# Designing a minibinder against a biphenyl 2,3-dioxygenase

The target, a biphenyl 2,3-dioxygenase from a Dehalococcoidia bacterium (possibly one domain of it), poses a mixed chemical problem. Its C-terminal tail alternates greasy phenylalanines with polar asparagines, and the neighboring loops combine hydrophobic patches with charged side chains. A binder has to cover the nonpolar groups while giving the backbone and the charges suitable partners. Every structure and binding outcome here is a computer prediction, untested by experiment.

Target sequence: MSEKTDGEIPFTPVGPADMLKPGESAIIEIEDDSIVLVNLRDGYFAIENRCSHDDGPLGQGRLVGYEIDCPRHGAKFDVRDGAAKSLPAFRPVASFPVRYNEDTDEIEVQYKKPEPPKVIEDPRGFNFNFS

Starting 91-residue minibinder: MRLKGTMTNPEGTVMDVVMEIDFENEPYRAYLWNADDAEYGLPPAYSGEARQLSDTTWELNLPDKYDYYYEIDLEQVSETKHIARGWLRRR

Computed backbone of the complex, before any changes:
């Protein structure tokens, strides 16, 4: 159920539509990398397997609702869009479009190698309020 | 100095955090936690250094993985309030 696609990058089959029960996740090997595939009641989602804080394997983490916990330091990420939900993660992880191919009955993922962070000159910054 | 509050990242996600600067020895140490982790006595998510710039302003440098670090400019804006703004930087 990913919202963002790049029309020039192909969708790659990753398994049959019933490969995961709702609430389950799996680490999927793809292009010398790995991603986390998650099945939830509203569809499949895919995110990068590397925690943005410590490169920990997110696919080994606990999934609660839409959030997966990095097993190393417990950084939480939303599996729908990769958003960081707790420290130590400041930055999101990559998320990938997922689709169901009704002709083959397979789940497909549009994988693109994640880019390095672009936050050095980001004027938005991180804002803290203590009172 | 130990401050409890919130951090909003560039994507708009709000997290409850605790920030601390330990002035015991130079260079000063700086720390950042999830607020829940700090409450339960767990280790900070980040540790680094702080430099005092004025009576009411400090600069924190919290190393991240690879060549990245967070630079955080902290300011006391009233007797009970502090604000900060931070950025991811690369060495």
């Amino acid at each position: 159920m990913s919202e963002k696609t790049d029309g020039e990058i192909p969708f790659t089959p990753v398994g049959p539509a019933d490969m995961l029960k709702p609430g389950e996740s799996a680490i999927i090997e793809i292009e010398d990398d790995s991603i986390v595939l998650v099945n939830l009641r509203d569809g499949y989602f895919a995110i990068e397997n590397r925690c943005s804080h410590d490169d920990g394997p997110l696919g080994q983490g606990r999934l609660v609702g839409y959030e997966i916990d990095c097993p190393r330091h417990g950084a939480k990420f939303d599996v729908r869009d990769g958003a960081a939900k707790s420290l130590p993660a400041f930055r999101p992880v990559a998320s990938f479009p997922v689709r169901y191919n009704e002709d083959t009955d397979e789940i497909e993922v549009q994988y693109k190698k994640p880019e390095p962070p672009k936050v050095i000159e980001d004027p938005r910054g991180f804002n803290f309020n203590f009172s | 100095m130990r401050l409890k509050g919130t951090m909003t990242n560039p994507e708009g996600t709000v997290m409850d955090v605790v920030m601390e600067i330990d002035f015991e020895n130079e260079p000063y140490r700086a720390y950042l936690w999830n607020a829940d982790d700090a409450e339960y006595g767990l280790p900070p998510a980040y540790s680094g250094e702080a430099r005092q710039l004025s009576d009411t302003t400090w600069e924190l440098n919290l190393p991240d993985k690879y060549d990245y670090y967070y630079e955080i400019d902290l300011e006391q804006v009233s007797e009970t309030k502090h604000i900060a703004r931070g950025w991811l930087r690369r060495r």

In the starting model, binder strands 2 and 8 flank the target's tail and hydrogen-bond to its backbone, while binder side chains surround target Phe126, Phe128 and Phe130. Each trial mutates the current lead and is judged against it.

Trial 1. Binder alanine 45, in strand 5, goes to glutamate. The alanine rests against target Leu87 and Pro88. In the prediction, this mutation appears to compromise binding. Glu45 still reaches Pro88 but loses Leu87, probably because a carboxylate is a poor neighbor for a nonpolar patch. The starting design remains the current lead.

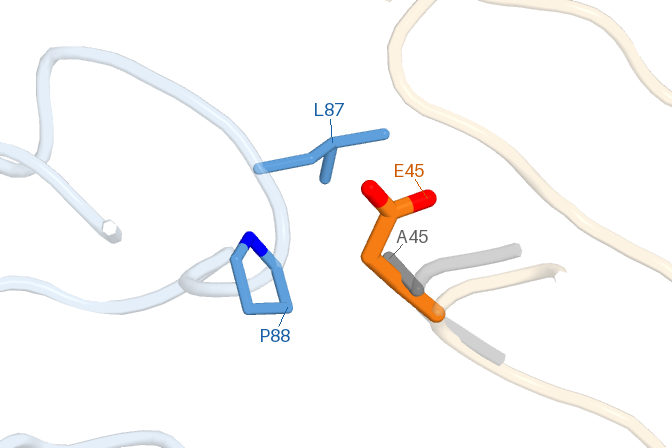
Alanine 45 to glutamate beside target Leu87 and Pro88, with the old side chain gray, the new one orange and target residues blue. The close-ups each come from a single predicted structure, whose polar contacts are dashed; the description keeps to bonds found in a majority of the models.

Trial 2. Binder leucine 32, in strand 4, goes to arginine. The leucine nestles among target Leu87, Phe90 and Phe128. The change sharply decreases predicted affinity. The complex cannot be modelled with confidence, so there are no new contacts to interpret. Burying a long, charged side chain in this oily cluster is the likely cost, and Leu32 stays.

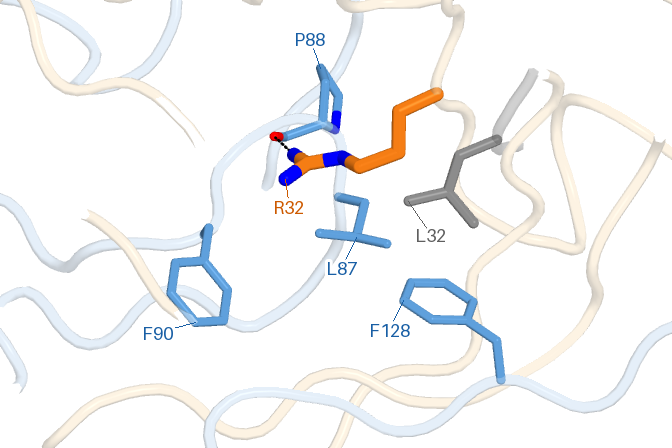
Leucine 32 to arginine, with target Leu87, Pro88, Phe90 and Phe128.

Trial 3. Binder tyrosine 46, in strand 5, goes to isoleucine. The tyrosine touches target His53, Pro88 and Phe90 and hydrogen-bonds to the Pro88 backbone. The computed effect on binding is an improvement. Ile46 keeps only Pro88 and Phe90, but binder Lys4 gains a backbone hydrogen bond with target Ser131, and binder Leu62 reaches Phe90. The smaller side chain may let the surfaces settle differently, outweighing its lost hydrogen bond. This variant becomes the current lead.

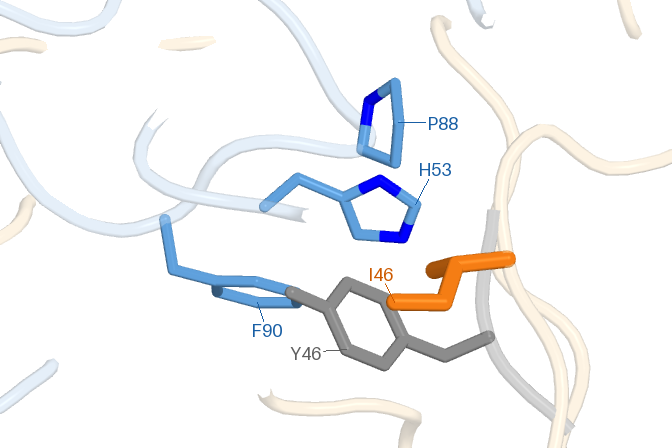
Tyrosine 46 to isoleucine, with target His53, Pro88 and Phe90.

Trial 4. Binder leucine 3, in strand 1, goes to phenylalanine. The leucine lies against target Phe130. The mutation is expected to lower affinity. Phe3 touches the same residue, while binder Tyr68 and Leu88 lose target Pro117. The larger ring may nudge the binder out of position without adding a partner, so Leu3 is retained.

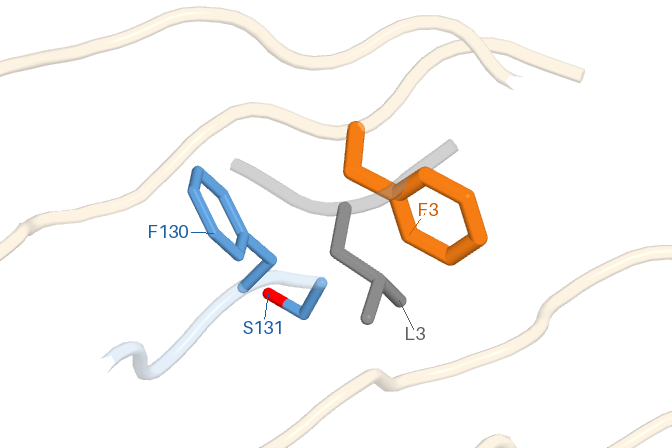
Leucine 3 to phenylalanine, with target Phe130 and Ser131.

Trial 5. Binder asparagine 34, in strand 4, goes to histidine. The asparagine contacts target Leu87 and hydrogen-bonds to its backbone. What this variant does to predicted binding is reduce it greatly, and no reliable arrangement of the complex emerges. Histidine can form hydrogen bonds too, but its ring probably cannot reproduce the geometry of the amide. The current lead stands.

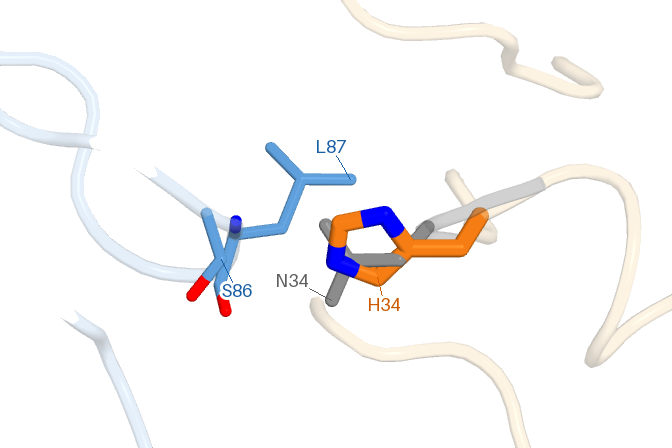
Asparagine 34 to histidine, with target Ser86 and Leu87.

Trial 6. Binder asparagine 34, with its hydrogen bond to the target Leu87 backbone, now goes to tyrosine. This makes for a much worse binder in the model, again with an uncertain placement. The hydroxyl of tyrosine lies much farther out than the amide of asparagine, so it plausibly misses the same bond. Asn34 stays.

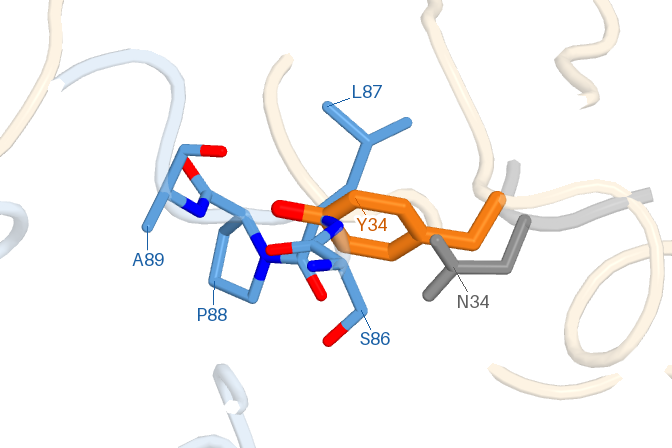
Asparagine 34 to tyrosine, laid onto the earlier design's pose, with target Ser86, Leu87, Pro88 and Ala89.

Trial 7. Binder threonine 80, in a loop, goes to methionine. The threonine only grazes target Phe130 and Ser131. The mutation appears to weaken modelled binding. Met80 finds no lasting partner, and binder His82 loses its backbone hydrogen bond with Phe130. The loop may help align the end of strand 8, and the current lead keeps Thr80.

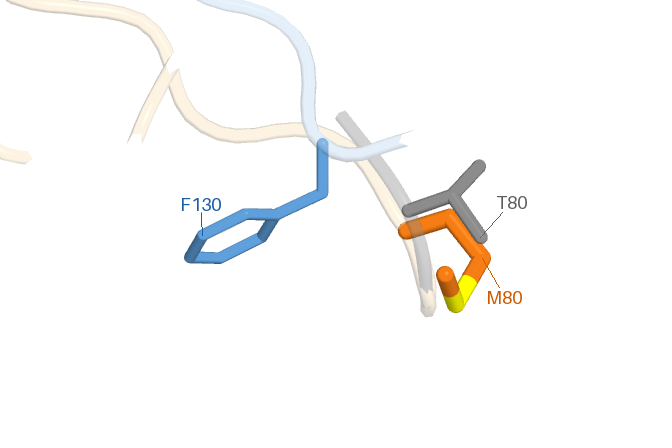
Threonine 80 to methionine, with target Phe130.

Trial 8. Binder asparagine 34, whose side chain holds the target Leu87 backbone, goes to alanine. The change greatly decreases predicted affinity and leaves no trustworthy model of the complex. Alanine is too small to crowd anything, so bulk alone cannot explain the results at this position. The likeliest common cause is loss of a precisely placed amide, and Asn34 is kept.

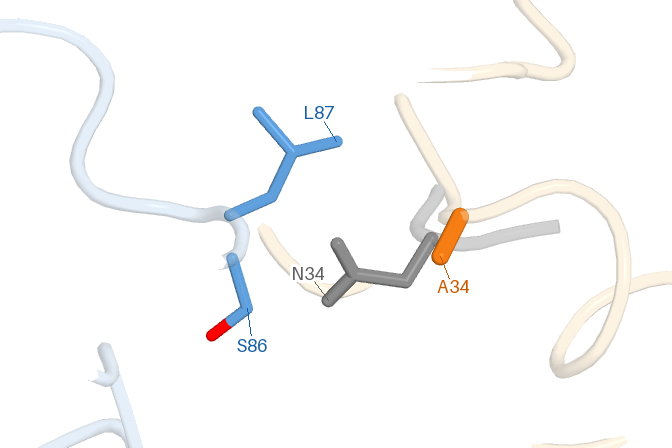
Asparagine 34 to alanine, with target Ser86 and Leu87.

Trial 9. Binder proline 63, in strand 6, goes to histidine. The proline just brushes target His53. The computed effect on binding is a reduction. The new histidine makes no consistent contact, and its neighbor Asp64 trades a salt bridge with target Arg91 for a hydrogen bond to His53. Proline's rigidity may help aim that aspartate. Pro63 remains.

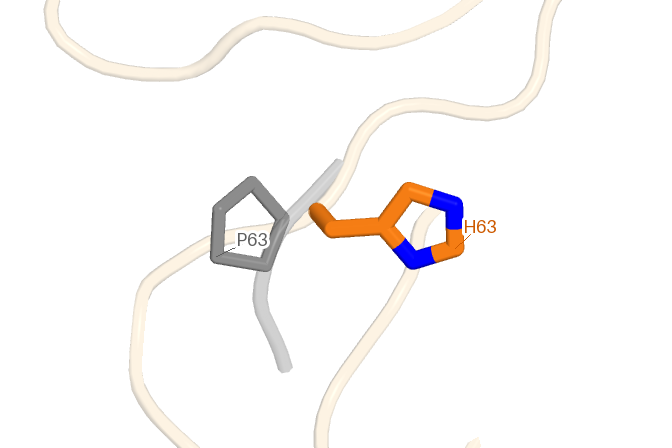
Proline 63 to histidine, with the old binder laid onto the new pose and no target residue close enough to draw.

Trial 10. Binder methionine 7, in strand 2, goes to isoleucine. In the current lead, the methionine touches target Phe90 and Phe128. The mutation is expected to raise affinity. Ile7 keeps both partners, while binder Lys65 and Tyr66 gain hydrogen bonds to target His53 and Asp55, respectively. Isoleucine's branched side chain favors strands and may steady this one, though the local contacts do not explain the gain. This variant becomes the current lead.

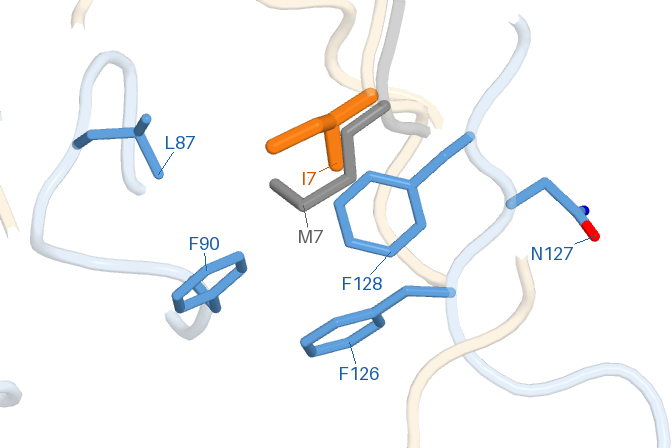
Methionine 7 to isoleucine, with target Leu87, Phe90, Phe126, Asn127 and Phe128.

Trial 11. Binder glutamate 75, in strand 7, goes to threonine. The glutamate has no regular partner on the target. The variant reduces predicted binding. Thr75 also stays clear of the target, while binder Tyr66 loses its hold on target Asp55. The contacts offer no direct explanation, and Glu75 is retained.

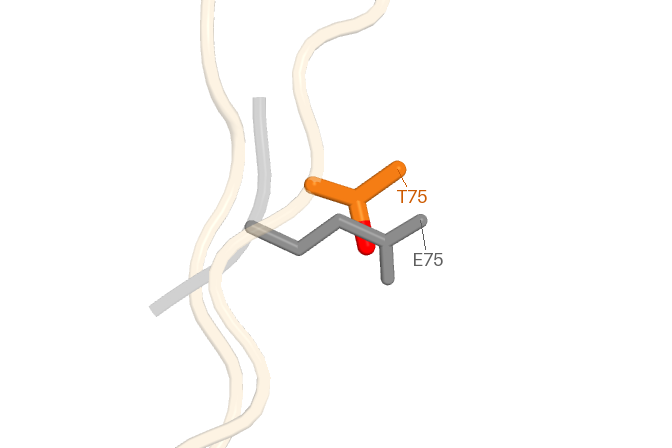
Glutamate 75 to threonine, with no target residue close enough to draw.

Trial 12. Binder isoleucine 83, in strand 8, goes to glutamate. The isoleucine only skims target Phe128 and Asn129. The result is an essentially unchanged binder in the model. Glu83 is just as peripheral, probably because side chains alternate faces along a strand and this one points away from the phenylalanines. The current lead keeps Ile83.

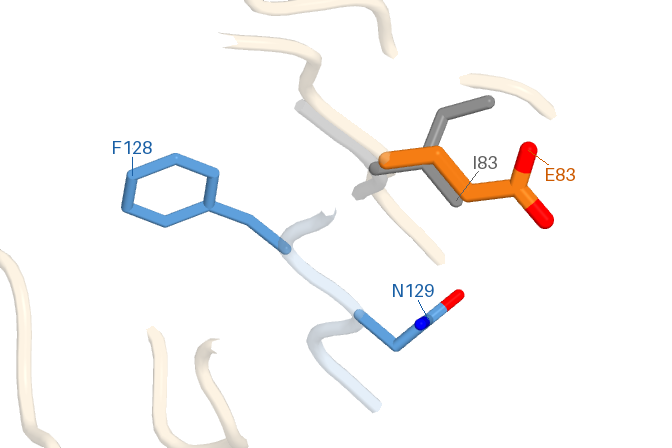
Isoleucine 83 to glutamate, with target Phe128 and Asn129.

Trial 13. Binder isoleucine 7 returns to methionine, and glycine 86, in strand 8, goes to alanine. The isoleucine touches target Phe90 and Phe128, and the glycine pairs with the backbone of target Phe126. Together the mutations appear to boost predicted binding. Met7 now reaches Phe126 as well, and Ala86 adds nonpolar contact with that residue while preserving the backbone bond. This variant differs from the lead of trial 3 only by Ala86, which suggests that the added methyl helps, perhaps by filling a gap and stiffening the strand. Both mutations are carried forward.

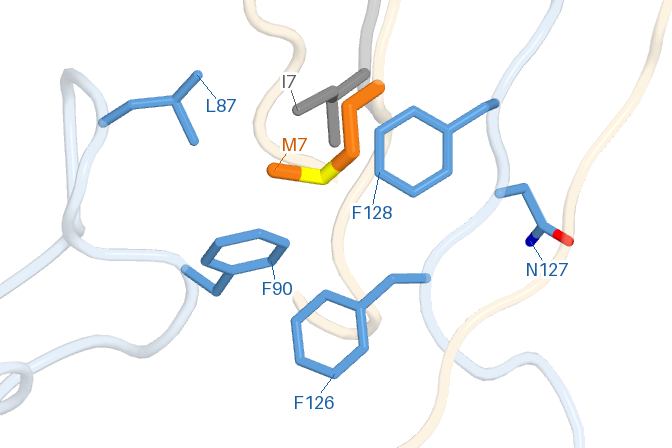
Isoleucine 7 to methionine, with target Leu87, Phe90, Phe126, Asn127 and Phe128.

Trial 14. Binder proline 63 goes to alanine, and binder alanine 84, in strand 8, goes to phenylalanine. The proline lightly touches target His53, while the alanine contacts target Phe128 and pairs with its backbone. The pair sharply decreases predicted affinity. Ala63 has no stable partner. Phe84 keeps the old interactions and adds target Phe130, but binder Lys4 loses its bond to target Ser131. Crowding around the tail, loss of proline's rigidity or both could be responsible. Neither mutation is kept.

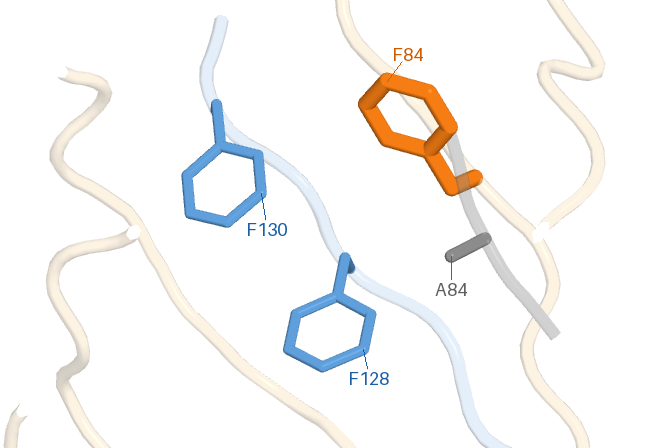
Alanine 84 to phenylalanine, with target Phe128 and Phe130.

Trial 15. Binder lysine 4, in strand 1, goes to tryptophan, and leucine 88, in strand 8, goes to alanine. The lysine pairs with the backbone of target Ser131. The leucine lies against target Arg91, Pro117 and Val119 and pairs with the backbone of target Ile120. The computed effect on binding is a large reduction. Trp4 preserves its backbone bond, whereas Ala88 only grazes Val119 and Ile120. Lost leucine packing is a plausible cause, although neither mutation is tested alone. The current lead stands.

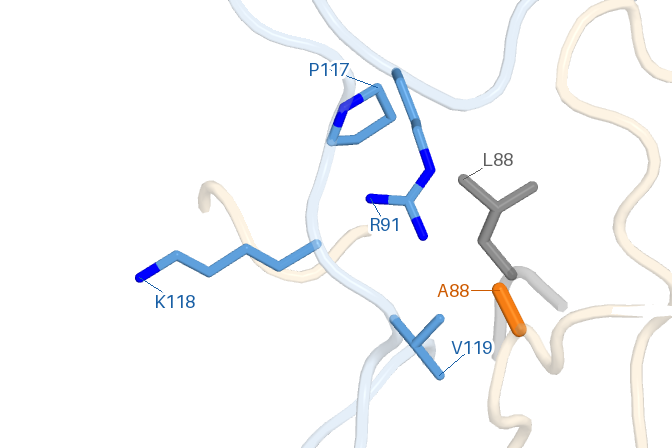
Leucine 88 to alanine, with target Arg91, Pro117, Lys118 and Val119.

Trial 16. Binder tyrosine 66, in a loop, goes to lysine, and alanine 86 goes to tryptophan. The tyrosine touches and hydrogen-bonds to target Asp55, while the alanine contacts target Phe126 and pairs with its backbone. The combination is expected to lower affinity. Lys66 forms no lasting salt bridge with Asp55, despite their opposite charges. Trp86 spreads across target Phe90, Ile120, Phe126, Asn127 and Phe128, but binder Met7 loses Phe126. Crowding or the lost tyrosine bond may outweigh the added contact, and both mutations are dropped.

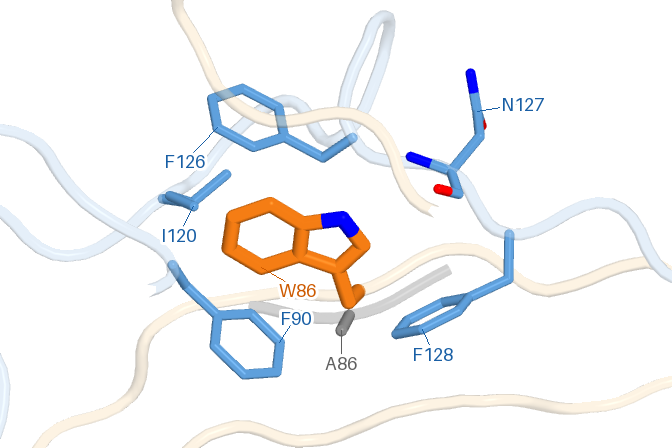
Alanine 86 to tryptophan, with target Phe90, Ile120, Phe126, Asn127 and Phe128.

Trial 17. In strand 2, binder methionine 7 goes to arginine and threonine 8 to isoleucine. The methionine sits among target Phe90, Phe126 and Phe128, and the threonine pairs with the backbone of target Asn127. The variant greatly reduces predicted binding. Arg7 keeps the aromatic neighbors and hydrogen-bonds to the Phe90 backbone, while Ile8 retains the strand pairing. A buried charge is a reasonable suspect, though Ile8 may contribute. Neither mutation is adopted.

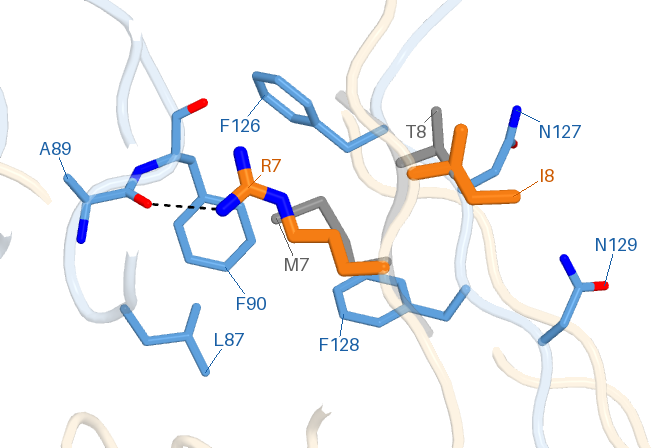
Methionine 7 to arginine and threonine 8 to isoleucine, with target Leu87, Ala89, Phe90, Phe126, Asn127, Phe128 and Asn129.

The best design overall comes from trial 13. It differs from the start by tyrosine 46 to isoleucine and glycine 86 to alanine. Its interface is modelled with confidence, and it is predicted to bind far better than the starting design.

Final sequence: MRLKGTMTNPEGTVMDVVMEIDFENEPYRAYLWNADDAEYGLPPAISGEARQLSDTTWELNLPDKYDYYYEIDLEQVSETKHIARAWLRRR

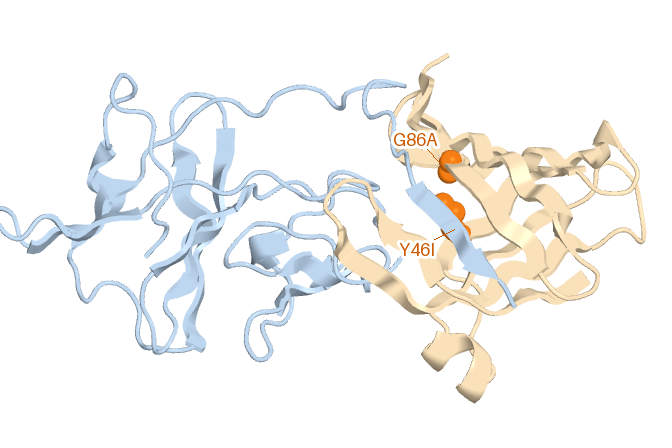
The whole final complex, with the target pale blue, the binder pale orange and side chains that differ from the start as orange spheres.

The predictions favor a binder that pairs with the backbone of the target's tail, here through residues 4, 6, 8, 82, 84 and 86, and surrounds its phenylalanines with modestly sized hydrophobic groups. That means leucine at binder positions 3 and 32, methionine or isoleucine at 7, and alanine at 84 and 86. Isoleucine is preferred to tyrosine at 46, even though it has no regular target contact in the final model. The best design also uses Leu88 to cover target Pro117 and Val119.

Among the polar positions, the predictions most clearly favor binder Asn34, which holds the backbone of target Leu87. The final model also pairs binder Asp64 with target Arg91, and binder Lys65 and Tyr66 with target Asp55. The predictions argue against charges beside the nonpolar cluster of target Leu87, Pro88, Phe90 and Phe128, and against larger aromatic rings around the tail. They also favor keeping binder Pro63, Glu75 and Thr80, which appear to matter despite having little or no direct contact with the target.